# A nanobody against a Chloroflexota ABM domain

The surface this nanobody covers is a helical stretch, the loop that follows it and the neighbouring strands of an ABM domain-containing protein from a Chloroflexota bacterium. It offers aromatic and aliphatic side chains, with acidic ones among them.

Target sequence: MIVRALRLRVARPRVATFNALMRRQLALMREQPGLIYVRLARRILGDGGEEAILFEEWADADSLYAWVGPRLTEPRLVAGARELTEEIAVAHYEMLPEEGERDDAVDDQLPADVATPEFEGRAPGG

Starting nanobody: QVQLVESGGGLVQAGGSLRLSCAASGIILSKYISAWYRQDPGKQRALVARILSSGKTHYDDSVKGRFTISRDNAKNTVHLQMNSLKPEDTAVYYCNAVDILRAASYWGQGTQVTVSS

Predicted starting complex, target first:
């Protein structure tokens, strides 16, 4: 499985219109063959603008290629949405298997010379 | 330095065949999605055929049954066997290779295919 993430920045005056267009984006994308999961997340910036992440999980590289073609870093958004953004960054990730998702006998036990992992440092204290 | 070099284009009569080749250096094609695109004057490049690293293929409807994409891993080349050529197949053909995770996309210089009636 391949993850495609778009990080989008939107200035405060454009946020409402952008979010409305992105609801349509999500609805249209859910019809796309090979798309497993799509969601939009956001954080509010200090100036009142927003940074959004469009998270797309694709079944395989072929399905994603059919969606975006050879211009891998170009966003594919509904008309008008791109013009409302200040910046867009596109990245692709391979979804790593979780325990129990593999049927092959790949041994993922820690090597004998590696201690059991712990989180480093101390918890922040008040 | 990554380089894709197409060859095998030329002039052929309708009903004839051509075999396009795309030789790669600087990358290992078996790890890439490879594709052939065509470009008509004044138009954007259009997908003709593609082959995944797994070997799975996809073809544009207009070429199904006539064209075959294949990859020779030992020679690091991808081919397009073009049979039963029609005048409508006349175009510049481009080799493309992509690596999704690295966001890498490479193109060749293109090779002219001309099909005379």
């Amino acid at each position: 499985m391949i993850v495609r993430a778009l990080r989008l920045r939107v200035a405060r005056p454009r946020v409402a219109t952008f979010n409305a267009l992105m609801r349509r984006q999500l609805a249209l994308m859910r019809e796309q063959p090979g798309l497993i999961y799509v969601r939009l997340a956001r954080r509010i910036l200090g100036d009142g603008g927003e940074e959004a992440i469009l998270f797309e999980e694709w079944a395989d590289a072929d399905s994603l290629y059919a969606w975006v073609g050879p211009r891998l870093t170009e966003p594919r958004l509904v008309a008008g949405a791109r013009e409302l953004t200040e910046e867009i960054a596109v990245a692709h990730y391979e979804m790593l298997p979780e325990e129990g998702e593999r049927d092959d006998a790949v041994d993922d036990q820690l090597p004998a010379d590696v201690a059991t992992p712990e989180f480093e440092g101390r918890a922040p204290g008040g | 330095q990554v380089q894709l070099v197409e060859s095998g284009g030329g002039l052929v009569q309708a009903g004839g065949s051509l075999r396009l080749s795309c030789a790669a250096s600087g990358i290992i094609l078996s790890k890439y999605i490879s594709a052939w695109y065509r470009q008509d004057p004044g138009k954007q490049r259009a997908l003709v055929a593609r082959i995944l690293s797994s070997g799975k293929t996809h073809y544009d409807d207009s070429v199904k049954g006539r064209f075959t994409i294949s990859r020779d891993n030992a020679k690091n080349t991808v081919h397009l066997q073009m049979n039963s050529l029609k005048p409508e197949d006349t175009a510049v053909y481009y080799c493309n290779a992509v690596d999704i995770l690295r966001a890498a996309s490479y193109w060749g210089q293109g090779t002219q295919v001309t099909v005379s009636s």

Numbering runs sequentially along each chain, without an antibody scheme. All structures and binding outcomes here are computed, not measured. Each mutant is made from, and compared with, the best design so far, called the incumbent.

## L101→R

What happens when CDR3 residue L101 becomes arginine?

Predicted affinity falls. The leucine rests against Y93 and E94 on a target strand. Arginine might seem a natural partner for that glutamate, but the mutant cannot be placed reliably on the target, which suggests that nonpolar contact matters more here than opposite charge.

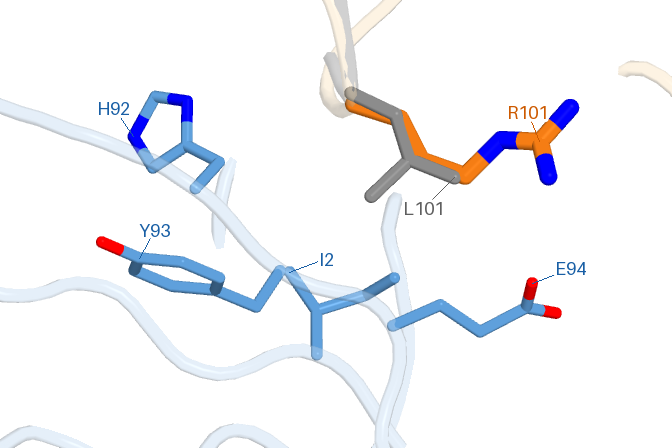
L101→R overlaid on the incumbent's pose, with the old side chain gray, the new one orange and target residues I2, H92, Y93 and E94 blue. Each close-up shows one of several predicted models, with close polar atoms joined by dashes; only those that persist from model to model count as bonds in the text.

## I100→Q

How does glutamine do in place of I100, also in CDR3?

It lowers predicted affinity. The isoleucine lies against the target's L64, L72 and H92, and its backbone hydrogen-bonds to H92. With glutamine, the binding geometry is uncertain. A polar amide is probably a poor match for those leucines.

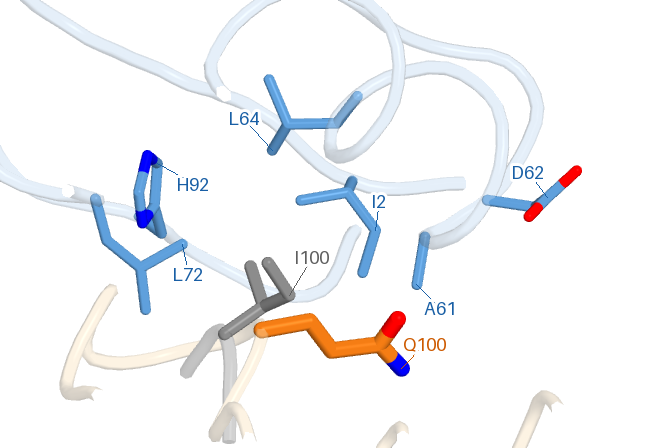
I100→Q overlaid on the incumbent's pose, near target L64, L72 and H92.

## R50→N and I100→Q

And if that glutamine is combined with asparagine at CDR2 position 50?

Predicted affinity falls with this pair. The binder's R50 forms a salt bridge with the target's D62 and leans on Y65, and a short, neutral asparagine cannot supply that charge. No dependable complex emerges, but since I100→Q is already unfavorable alone, the asparagine's share is unknown.

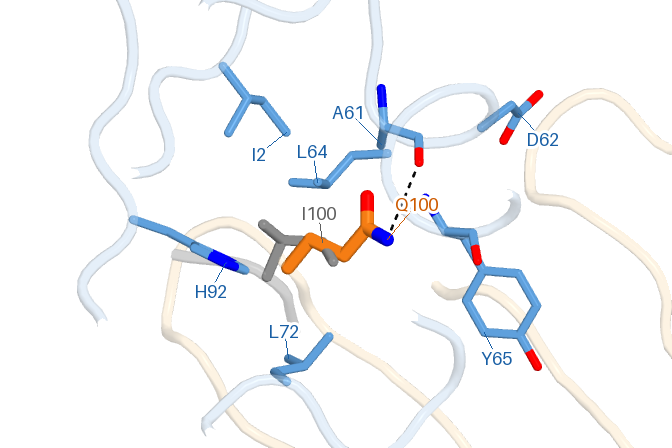
I100→Q beside target L64, Y65, L72 and H92.

## L52→F

What does phenylalanine do at CDR2 position 52?

The result is a drop in predicted affinity. L52 sits against the target's D62, a hydrophobic group beside a carboxylate that prefers water or polar partners. Phenylalanine leaves the pose unresolved, perhaps because it adds bulk to an already awkward pairing.

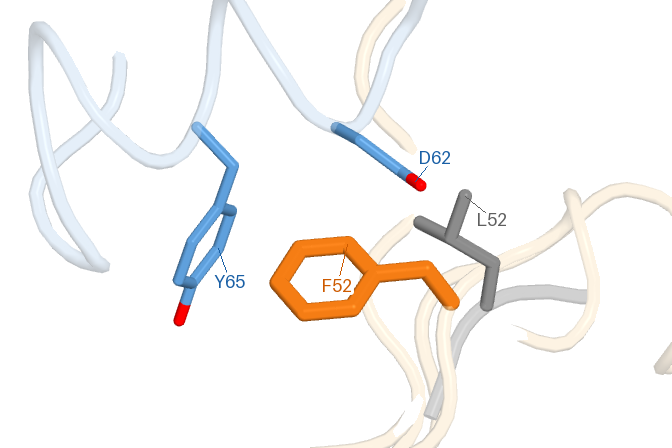
L52→F with target D62 and Y65.

## I33→S and D99→Y

How do serine at CDR1 position 33 and tyrosine at CDR3 position 99 fare together?

Predicted affinity goes down. The binder's I33 covers the target's A61 and Y65, whereas D99 only grazes L72. The mutant has no well-defined pose. Losing nonpolar cover over the helix is a plausible cause, though the two replacements cannot be separated.

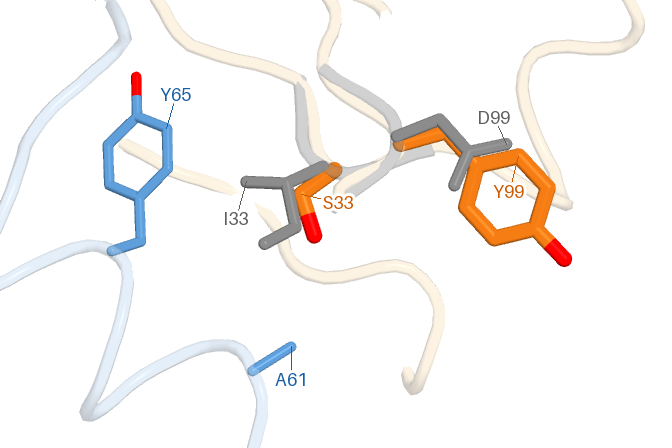
I33→S and D99→Y overlaid on the incumbent's pose, with target A61 and Y65.

## L101→Y and A103→R

What follows from putting tyrosine at 101 and arginine at 103 in CDR3?

Together they reduce predicted affinity. L101 lies on the target's Y93 and E94, while A103 just brushes L72 and T73. Both replacements are larger and more polar, and either could explain why no convincing complex is found.

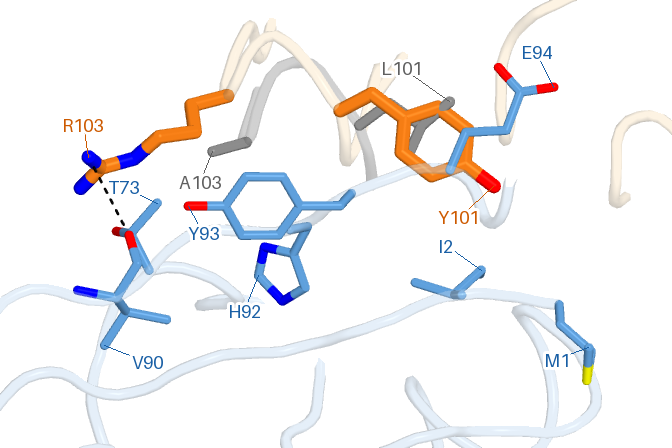
L101→Y and A103→R near target T73, H92, Y93 and E94.

## L52→G

What if the binder's L52 loses its side chain altogether?

Predicted affinity rises sharply, and this mutant becomes the incumbent. Where leucine pressed on the target's D62, glycine hardly reaches it. The binder's R50 also loses its salt bridge to D62, so the contacts alone do not explain the gain. Given the phenylalanine result, relief of crowding beside the aspartate is a reasonable inference, as is extra freedom for the backbone.

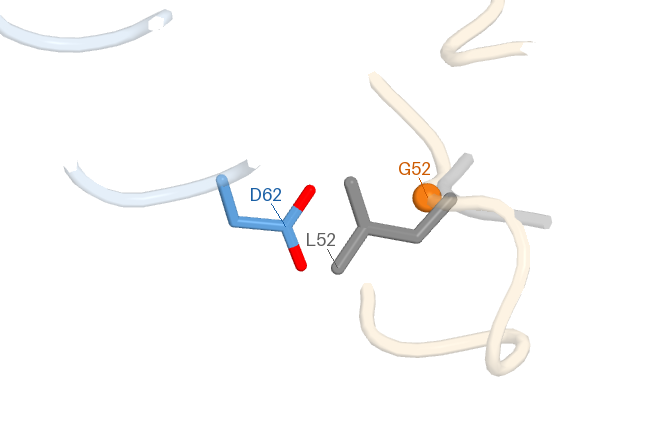
L52→G next to target D62.

## L101→F

How does phenylalanine compare with leucine at binder position 101?

Predicted affinity is lower. The ring keeps contact with the target's E94 but trades Y93 for I2. Nearby, the binder's I100 gains I2 and loses H92, and A103 settles against L72. The ring appears to shift CDR3 away from H92 and Y93, so hydrophobicity alone seems insufficient here.

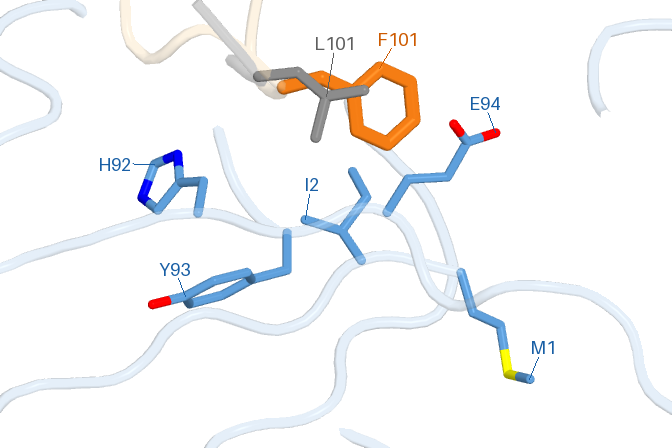
L101→F among target I2, H92, Y93 and E94.

## I33→V

What comes of shortening CDR1 residue I33 to valine?

Predicted affinity rises, and V33 joins G52 in the incumbent. Valine touches the target's A61 and Y65 just as isoleucine did. The differences lie elsewhere: the binder's R50 regains its salt bridge with D62, Y32 meets A61 and I100 reaches I2, while V98 leaves P70. A smaller side chain that is still nonpolar may let the binder seat better on the helix.

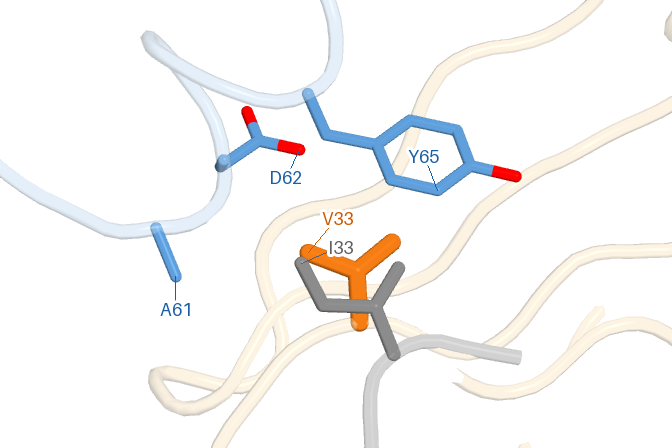
I33→V with target A61, D62 and Y65.

## A103→R

What does arginine at CDR3 position 103 do by itself?

Predicted affinity falls steeply. The alanine sits at the fringe of the interface, only skimming the target's L72, T73 and H92, yet the mutant yields no trustworthy pose. Light contact evidently need not mean spare room: a long, charged side chain may crowd the target or disturb the loop.

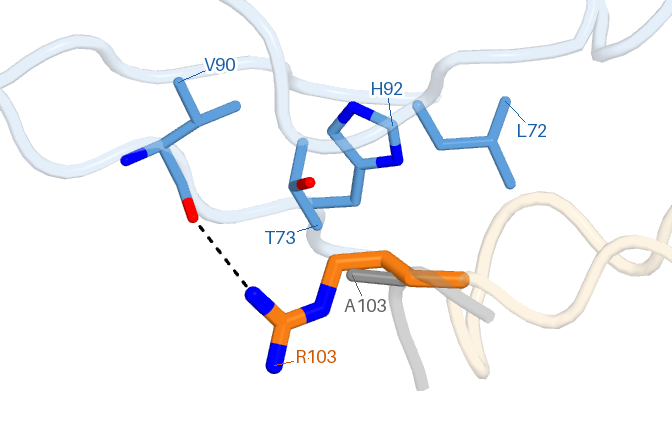
A103→R near target L72, T73, V90 and H92.

## A35→E

And glutamate in place of A35 in CDR1?

This brings a large fall in predicted affinity. The alanine lies against the target's Y65, which the binder's V33, Y37, R50 and N96 also surround. No reliable pose remains with glutamate, probably because it forces both bulk and a poorly solvated charge into that enclosed space.

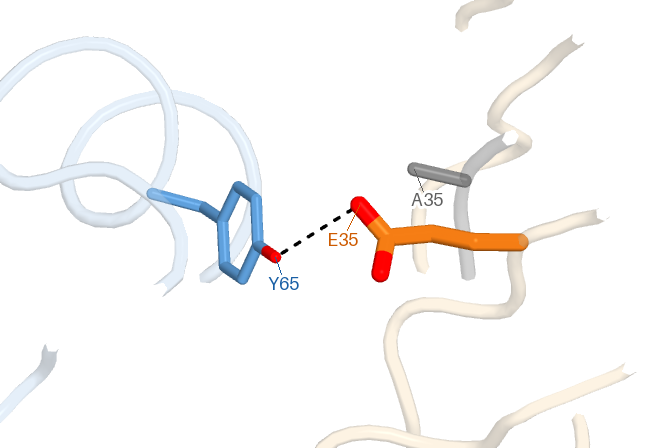
A35→E beside target Y65.

## I100→F and L101→I

How does CDR3 fare with phenylalanine at 100 and isoleucine at 101?

Predicted affinity rises, and both replacements pass into the incumbent. I100 was touching the target's I2, A61, L64 and H92; phenylalanine keeps these and extends to Y65, V68 and L72. I101 retains Y93 and E94 and adds I2. Elsewhere the binder's V98 returns to P70 and S105 meets L72, while Y32 leaves A61. Fuller coverage of a hydrophobic patch is the likely reason, but neither replacement is tested alone.

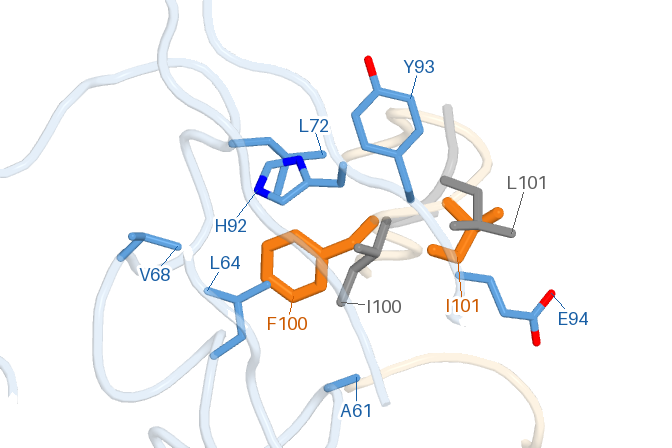
I100→F and L101→I with target A61, L64, V68, L72, H92, Y93 and E94.

## R50→K

What happens when lysine stands in for R50 in CDR2?

Predicted affinity falls. Arginine makes a salt bridge with the target's D62 and lies along Y65 and A66. Lysine keeps Y65, loses A66 and hydrogen-bonds to the D62 backbone instead of pairing with its side chain. Positive charge alone therefore seems insufficient.

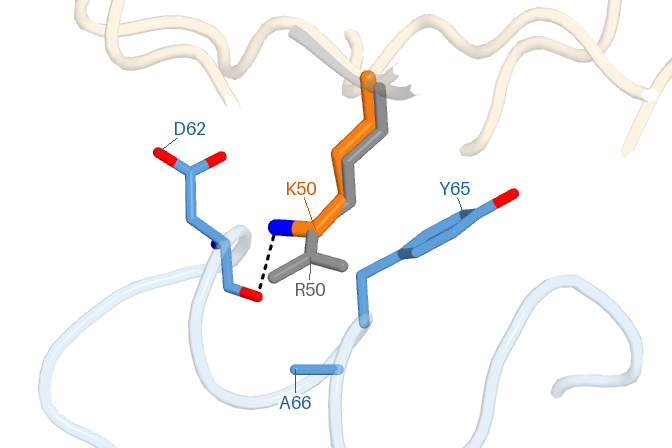
R50→K with target D62, Y65 and A66.

## R50→H

And histidine at that same position?

Predicted affinity holds about level, so the incumbent keeps R50. Histidine gives up the salt bridge and the target's A66 but rests on D62 and Y65, and the backbone of the binder's G52 gains a hydrogen bond to D62. That bond may compensate. A flat group, which arginine and histidine have and lysine lacks, may also suit the tyrosine.

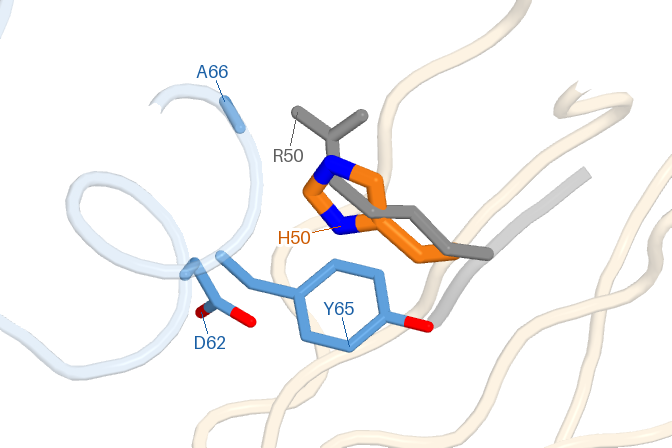
R50→H with target D62, Y65 and A66.

## F100→L and I101→R

What is the effect of leucine at 100 with arginine at 101 in CDR3?

Predicted affinity drops heavily. F100 spans the target's patch from I2 and H92 across to L64 and L72, and I101 covers I2, Y93 and E94. The mutant's placement is uncertain. Leucine offers less surface, and arginine was unfavorable at 101 before, but their separate costs are unknown.

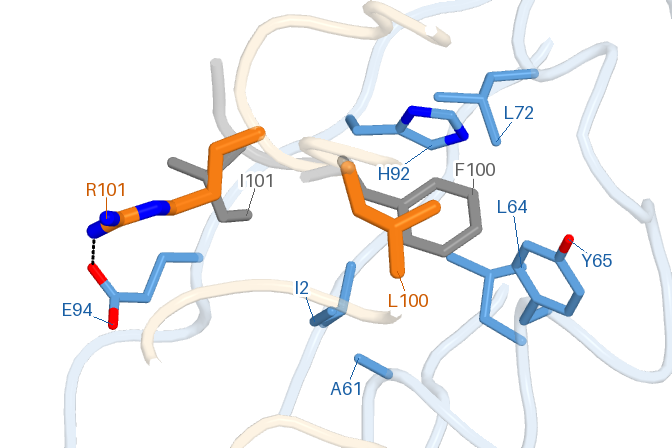
F100→L and I101→R among target I2, L64, Y65, L72, H92 and E94.

## What does this target want from a binder?

The best design carries I33→V, L52→G, I100→F and L101→I. Its modelled interface is confident, and its predicted affinity is far above that of the starting nanobody.

Final sequence: QVQLVESGGGLVQAGGSLRLSCAASGIILSKYVSAWYRQDPGKQRALVARIGSSGKTHYDDSVKGRFTISRDNAKNTVHLQMNSLKPEDTAVYYCNAVDFIRAASYWGQGTQVTVSS

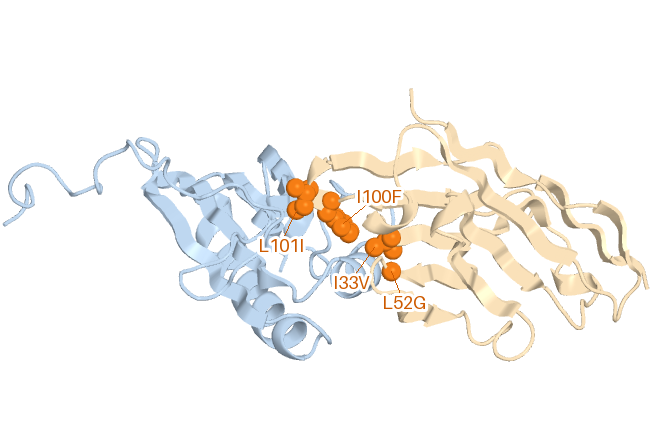
The final complex, with the target pale blue, the binder pale orange and side chains that differ from the start as orange spheres.

The predictions favor a close enclosure of the target's Y65, with small nonpolar binder residues at 33 and 35 and hydrogen bonds from Y37 and N96. The binder's Y37, V98 and W107 cover the target's P70, and S105 hydrogen-bonds to its backbone, though none of these is varied here, nor is N96.

They also favor phenylalanine at binder position 100, on the patch around the target's L64, V68, L72 and H92, together with a branched aliphatic residue at 101 against I2, Y93 and E94. Beside the target's D62, glycine is preferred at 52, and arginine or histidine at 50.

They argue against bulk at 52, lysine at 50, glutamate at 35, glutamine at 100, phenylalanine at 101 and arginine at either 101 or 103. Shape and nonpolar fit appear to count for more on this surface than added charge.